The starting design was a 94-residue minibinder aimed at bS6, a protein of the bacterial small ribosomal subunit. Every structure and every verdict on binding here was computed, and none was checked by experiment.

Target sequence: MKHLVEHPRVTREYETIFILRPDLLEEDRTKVIERVQGTIEKLGGAILKTEDWGKRKLAYNIKKNSHGIYFYYQYLGFNDLVTELERNFRILEPVLKYLTIKLDEVDREARIAEAAQQVEEDKTPIIDRHREPILLNEDDDDDDDID

Starting design: RRRRRVRIRYTIGGSALELVAEPDPEDSSVARVHVEVLDARPEEGEEIARRVRAALAPFGEVEVSISASSARAFMAVLKALIRRGVPVDLRRLQ

Predicted starting complex, target first:
Amino acid sequence: MKHLVEHPRVTREYETIFILRPDLLEEDRTKVIERVQGTIEKLGGAILKTEDWGKRKLAYNIKKNSHGIYFYYQYLGFNDLVTELERNFRILEPVLKYLTIKLDEVDREARIAEAAQQVEEDKTPIIDRHREPILLNEDDDDDDDID
Amino acid sequence: RRRRRVRIRYTIGGSALELVAEPDPEDSSVARVHVEVLDARPEEGEEIARRVRAALAPFGEVEVSISASSARAFMAVLKALIRRGVPVDLRRLQ
């Protein structure tokens, strides 16, 4: 019998933003989303939260697009899961850009339970109507103004 | 002459924030703004984004890039900026 050295699979939290072409039909958008979610689930991950941020102006043109449809995913997984997910992003023609942030190691079941509670209170909109005092001073220690 | 290079430093709680704005060399109607966030805690992301958004007001169209000392602070600021309609450059982000 082979003695296997088992490293405990260490679950890690990740956040991914990906951007789709703005001209996708709803059904094509759905296919991409199903592929993304399916990849996470098939590789033993767990989706904690998804957000559709809608069409937004890009900071720079990507593949001749000035806009894109932004999605935010918060999920649990492993390094090899993220590698495969990002390979899918590179292959999927509608995907303009993606970014993944690797976060802390977590306990899978506790994190899932915590996230389930969080969903019910995420309905408060962010409102930017208040005037904000300037609390900081300008510091010109190391640079000149461009004129 | 539309744009100037501007360097602004803020302190928010215990966090240092530096904003550098300059014209995009390929499109002078757009300002490139780099925001460096040092030692920020994730809960400060909304306040940081508020300060950045206010600081961007004189520049018209902007491209924003972010660097931060932690992944959580980076994502918190990024999310808060995107929610406020600020386009953020995802190239070379942390």

The binder laid its second helix across the target's strands. Along that helix, Ala71, Phe74, Met75 and Leu78 covered a largely hydrophobic patch around the target's Ile17, Leu99 and Ile101, while Lys79 and Ile82 met the target's Trp53 and neighboring tyrosines. Arg72 lay against the target's Leu103 and formed a salt bridge with its Asp104.

After the helix, the binder's Pro87, Asp89 and Arg91 rested on the target loop containing Ala59 and Tyr60, and Leu90 reached the target's Ile19 and Lys97. Elsewhere, binder Glu61 paired with target Lys57, and binder Tyr10 leaned on target Leu136. Each mutant was built on, and compared with, the best design so far, called the working design.

The first mutant, Arg5Gln/Arg84His/Leu90Gly, was predicted to bind worse. It could not be placed reliably on the target, so its contacts were unknown. Both arginines had only grazed the target, whereas Leu90 had been seated against the target's Ile19 and Lys97. Glycine offers no side chain and loosens the backbone, making that swap the likeliest culprit, although it was not tried alone.

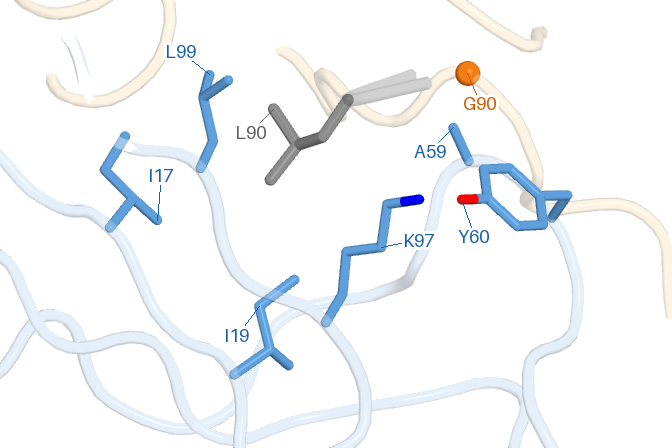
Leu90Gly, with the mutant laid onto the earlier pose near target Ile19, Lys97 and Leu99, showing the old side chain in gray, the new residue in orange and the target in blue. Throughout, dashed lines are the polar contacts of just the one model drawn; a bond that most other predictions lack is treated as absent in the text.

Arg5Lys was predicted to be harmless, with no gain either. The arginine had brushed Asp145 and Ile146 in the target's acidic tail, and the lysine found no lasting partner. The binder shifted and its Arg50 paired with target Asp128, but the starting design stayed in place as the working design.

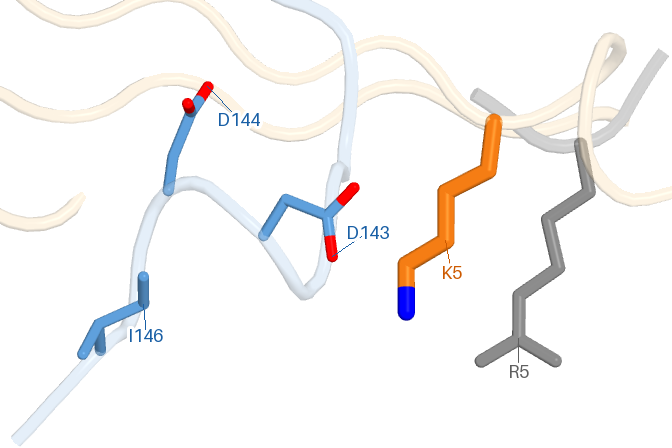
Arg5Lys beside target Asp143, Asp144 and Ile146.

Glu18Asp left predicted binding about the same. Neither acid, on the binder's second strand, held on to the target. The pose moved and binder Arg72 came away from target Leu103, at no evident cost.

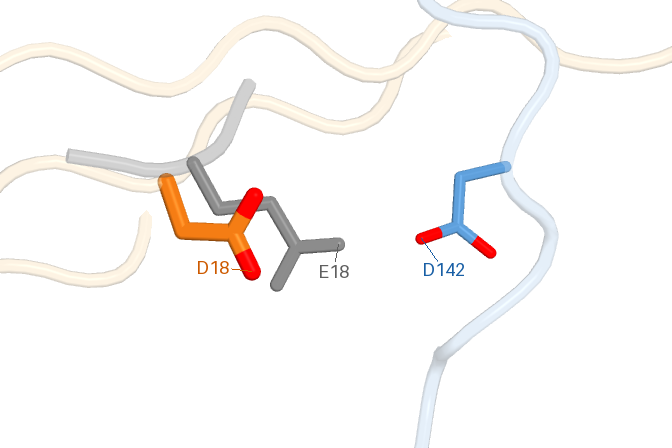
Glu18Asp near target Asp142.

The calculation disfavored Arg5Tyr/Arg51Lys/Ala71Phe. The two arginines had made only glancing contacts, which their replacements lost. Phe71 lay on the target's Ile101, as the alanine had, but the binder moved, breaking Glu61's salt bridge to target Lys57 and Leu90's contact with target Lys97. The ring may have been too bulky for a spot that fitted a methyl group, though the other swaps could have contributed.

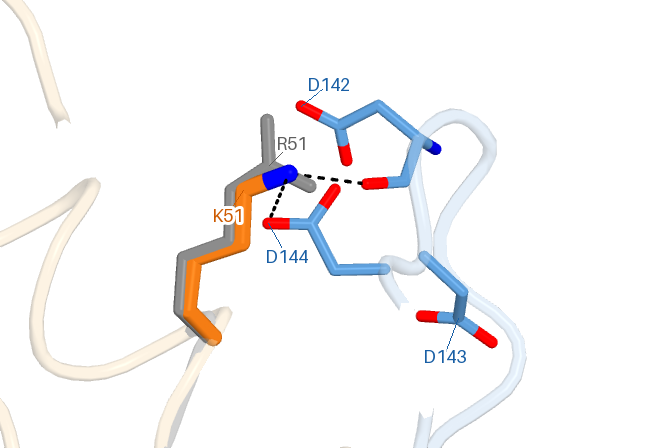
Arg51Lys, with the old binder laid onto the new pose, near target Asp142, Asp143 and Asp144.

With Arg7Ala/Glu63Asp/Arg83His, no real change in binding was expected. Ala7 gave up a faint contact with the target's tail, and Asp63 skimmed target Ala59 just as the glutamate had. On the second helix, Arg83 had only brushed the target's Glu51 and Arg56, whereas histidine packed against its Trp53 and hydrogen-bonded to it. Those new contacts did not lift the mutant as a whole, and it was set aside.

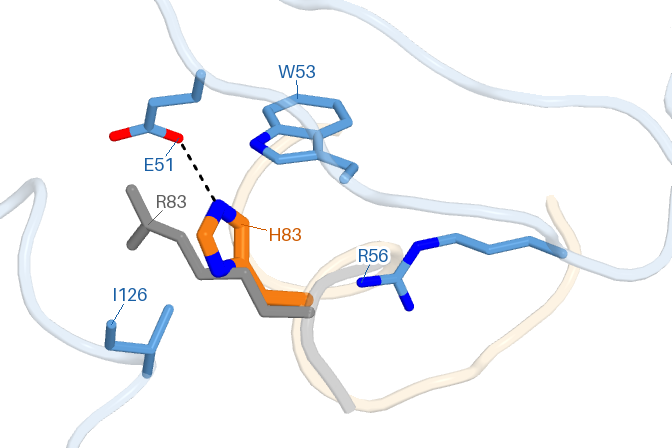
Arg83His among target Glu51, Trp53, Arg56 and Ile126.

Arg83Lys was predicted to strengthen binding and became the working design. Where arginine had been loosely engaged, lysine formed a salt bridge with the target's Glu51, lay against Trp53 and made a backbone hydrogen bond to Arg56. As the pose adjusted, binder Arg72 left target Leu103 and binder Ile82 stopped packing against target Arg56.

Since arginine is also positive, fit probably mattered as well as charge. Lysine's slender chain could apparently lie along the tryptophan while delivering its charge to the glutamate, a combination neither arginine nor histidine had achieved.

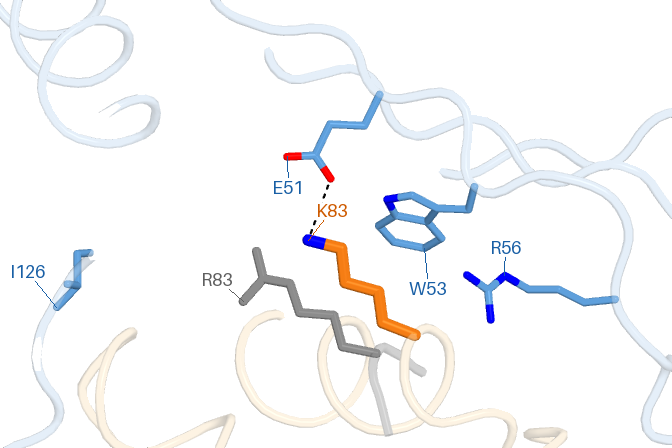
Arg83Lys with target Glu51, Trp53, Arg56 and Ile126.

Ile8Lys made little difference to the prediction. Isoleucine had grazed the target's Asp140, and lysine added only a passing contact with Asp144, perhaps because such an acidic tail is too mobile to hold a partner. Binder Lys83 also lost its backbone hydrogen bond, suggesting that this bond was dispensable.

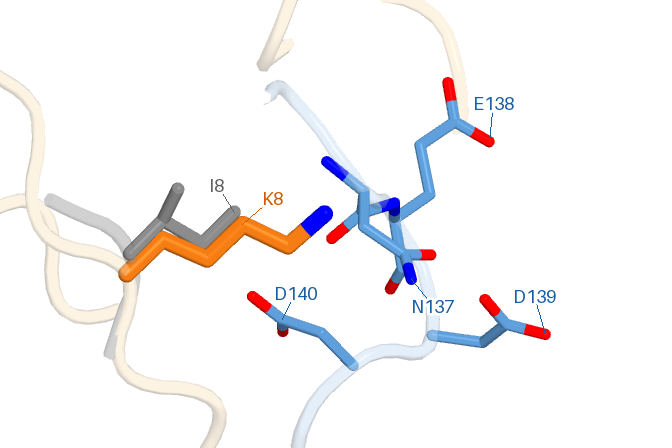
Ile8Lys alongside target Asn137, Glu138, Asp139 and Asp140.

Ile12Phe/Leu90Arg/Arg91Glu was expected to be a weaker binder. Position 12 stayed clear of the target. Glu91 traded the arginine's packing on target Tyr60 for a salt bridge with target Lys97, but Arg90 lost the leucine's hold on that same lysine, and binder Pro87 slipped off target Ala59. A charged group would suit Leu90's greasy surroundings poorly, especially beside a lysine. This echoed the glycine mutant, though again the swap was not isolated.

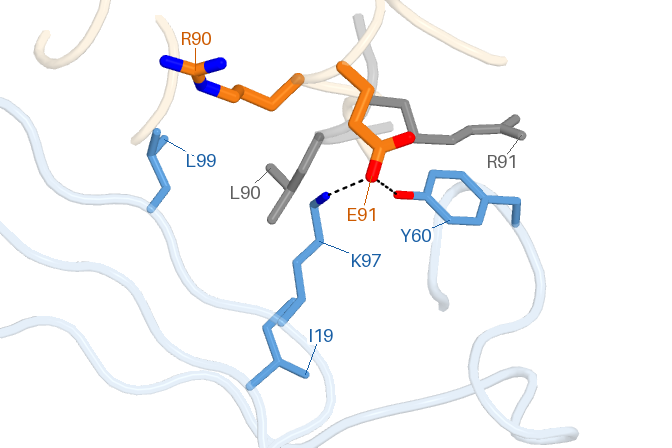
Leu90Arg and Arg91Glu near target Ile19, Tyr60, Lys97 and Leu99.

On its own, Pro87Asp was predicted to be harmful. The proline had rested on the target's Ala59, while the aspartate merely brushed Lys57. In the shifted pose, binder Ile82 regained its packing on target Arg56, but Lys83 lost its backbone bond there. Proline probably supplied both a nonpolar surface and a stiff backbone for the loop leaving the helix, and aspartate could replace neither.

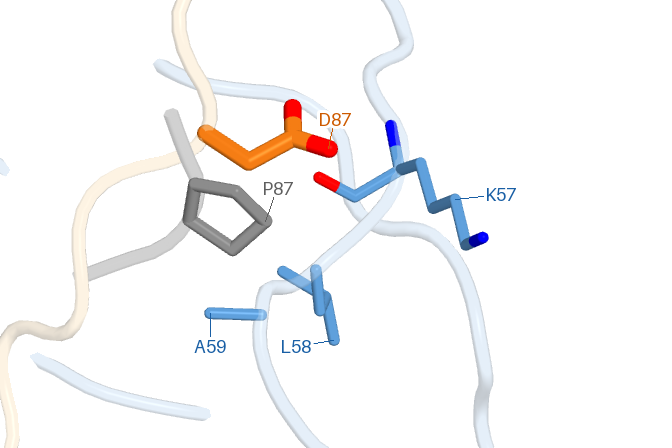
Pro87Asp beside target Lys57, Leu58 and Ala59.

The calculation was indifferent to Val6Ala. Valine had made only a marginal contact with the target's Asp141, so little was given up when alanine made none.

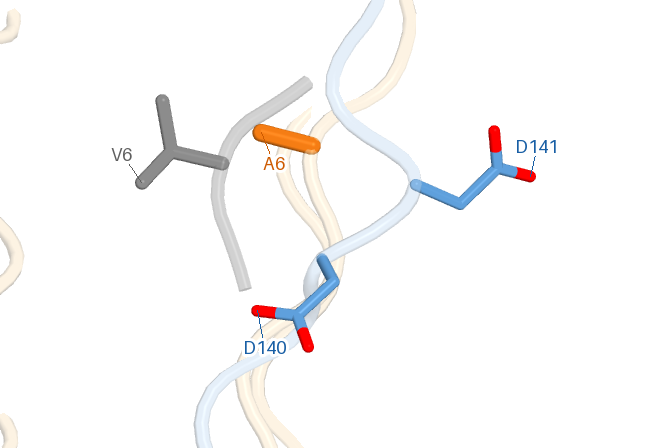
Val6Ala near target Asp140 and Asp141.

Arg9Lys, too, was predicted to be neutral. It exchanged light contacts with the target's Leu136 and Asp139 for another with Asp145. The binder's Pro87, Leu90 and Arg92 picked up packing as the pose moved, a reminder that added contacts need not improve a prediction.

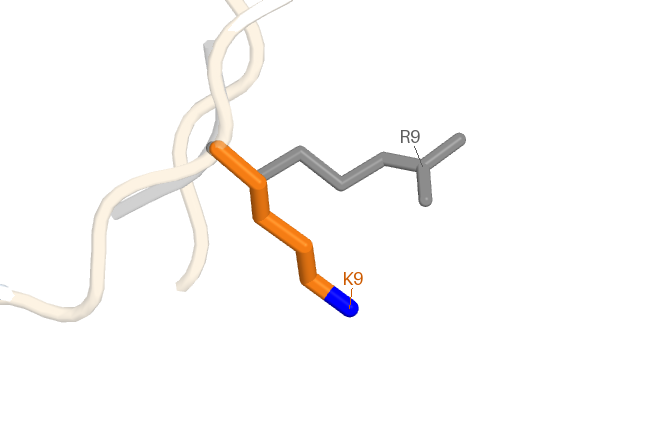
Arg9Lys, with the old binder laid onto the new pose and no target residue close enough to draw.

Glu63Gln was favored by the calculation and was carried forward. In the working design, this glutamate on the binder's fourth strand had no stable partner, but glutamine hydrogen-bonded to the backbone of target Ala59. An amide can donate a hydrogen bond, which charged glutamate and aspartate cannot, and that may explain the gain. In addition, binder Lys79 paired with target Glu15, Ala71 settled on target Ile101 and Pro87 reached target Lys57, while Arg91 left target Tyr60.

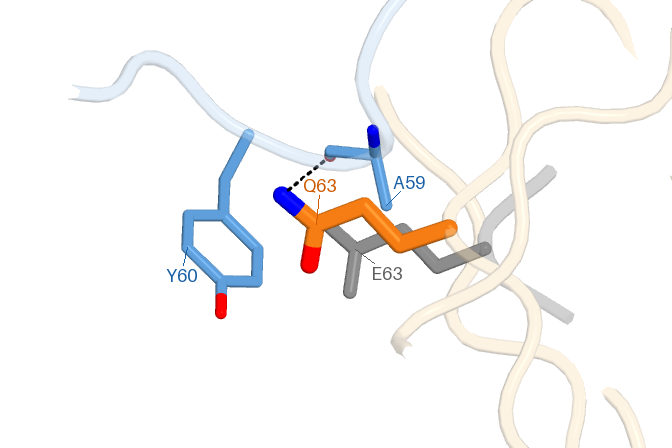
Glu63Gln next to target Ala59 and Tyr60.

Arg2Pro was predicted to bind about as well as the working design. It removed a fleeting contact with the target's terminal Asp147. The binder's recently gained Ala71 packing and Lys79 salt bridge also vanished, so neither seemed essential.

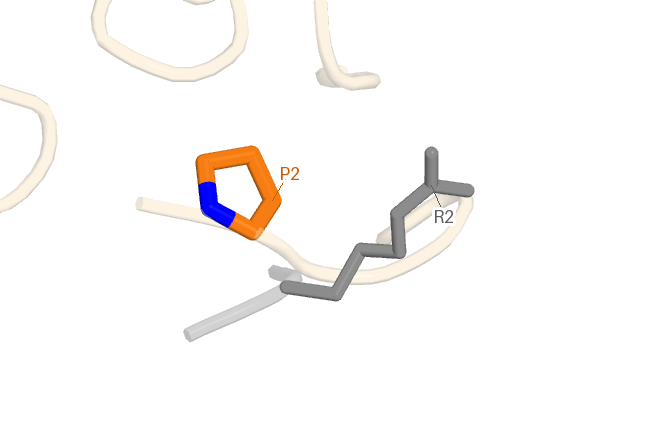
Arg2Pro, with the old binder laid onto the new pose and no target residue within drawing range.

Val6Glu/Tyr10Phe/Gly13Arg was neither favored nor disfavored. Positions 6 and 13 had no settled contact before or after. Phe10 lost the tyrosine's packing on target Leu136, which hinted that this outlying contact counted for little.

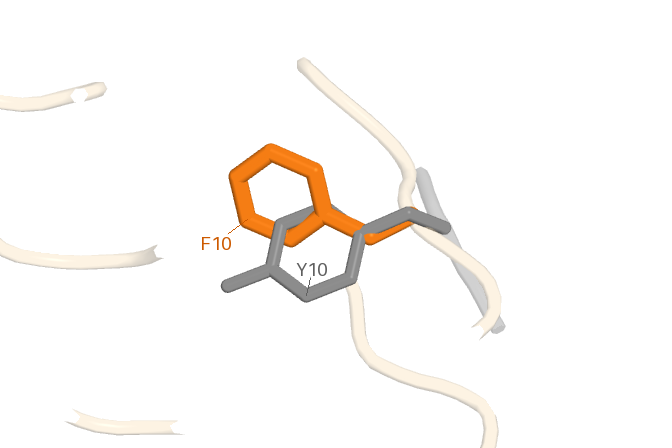
Tyr10Phe, with the old binder laid onto the new pose and no target residue near enough to show.

Arg72Ala/Asp89Asn/Arg91Glu was expected to be a stronger binder, and all three swaps were kept. Ala72 gave up the salt bridge to target Asp104 and only grazed Leu103. Asn89 lay on target Tyr60 as the aspartate had, and position 91 went from brushing target Lys97 to brushing Leu99. Binder Leu90 gained packing on target Ile17, while Ala71 and Pro87 lost their contacts with target Ile101 and Lys57, respectively.

These contacts did not clearly explain the gain, and no single swap could be credited. Still, Arg91Glu had now appeared in both a favored and a disfavored mutant, which added to the suspicion that Leu90Arg had caused the earlier setback.

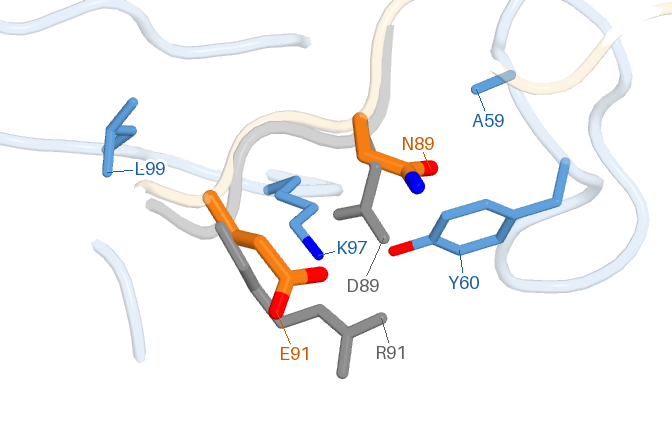
Asp89Asn and Arg91Glu near target Ala59, Tyr60, Lys97 and Leu99.

The best design overall thus carried Glu63Gln/Arg72Ala/Arg83Lys/Asp89Asn/Arg91Glu. It was predicted to bind far better than the start, with a confidently modelled interface.

Final design: RRRRRVRIRYTIGGSALELVAEPDPEDSSVARVHVEVLDARPEEGEEIARRVRAALAPFGEVQVSISASSAAAFMAVLKALIKRGVPVNLERLQ

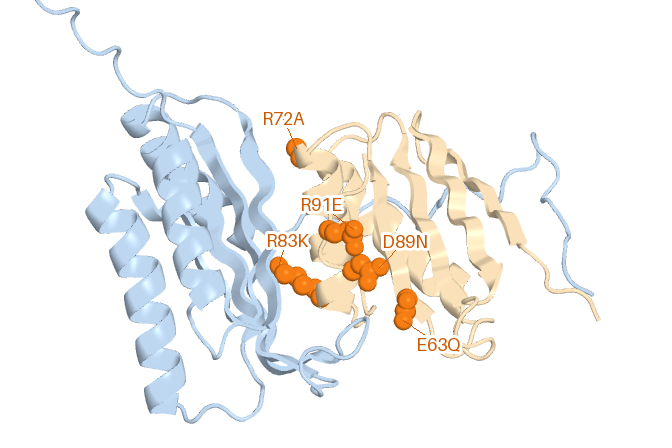
The whole final complex, with the target in pale blue, the binder in pale orange and the side chains that differ from the start as orange spheres.

Taken together, the predictions favored a binder that covered the target's Ile17, Ile19, Leu99 and Ile101 with hydrophobic side chains, here Phe74, Met75, Leu78 and Leu90. Around the target's Trp53 they favored Ile82 flanked by lysines that could both pack and pair, Lys79 with target Glu15 and Lys83 with target Glu51. The target's Lys57 to Tyr60 stretch was met by the binder's acidic Glu61, rigid Pro87 and neutral Asn89. Glutamine was preferred to glutamate at binder position 63, although its hydrogen bond was not among the final model's firm contacts.

The clearest thing to avoid was replacing Pro87 with an acid. Glycine or arginine at binder position 90 and a bulky ring at 71 also looked unfavorable, but only on evidence from combined swaps. Changes near the binder's N-terminus, facing the target's acidic tail, brought no predicted gain.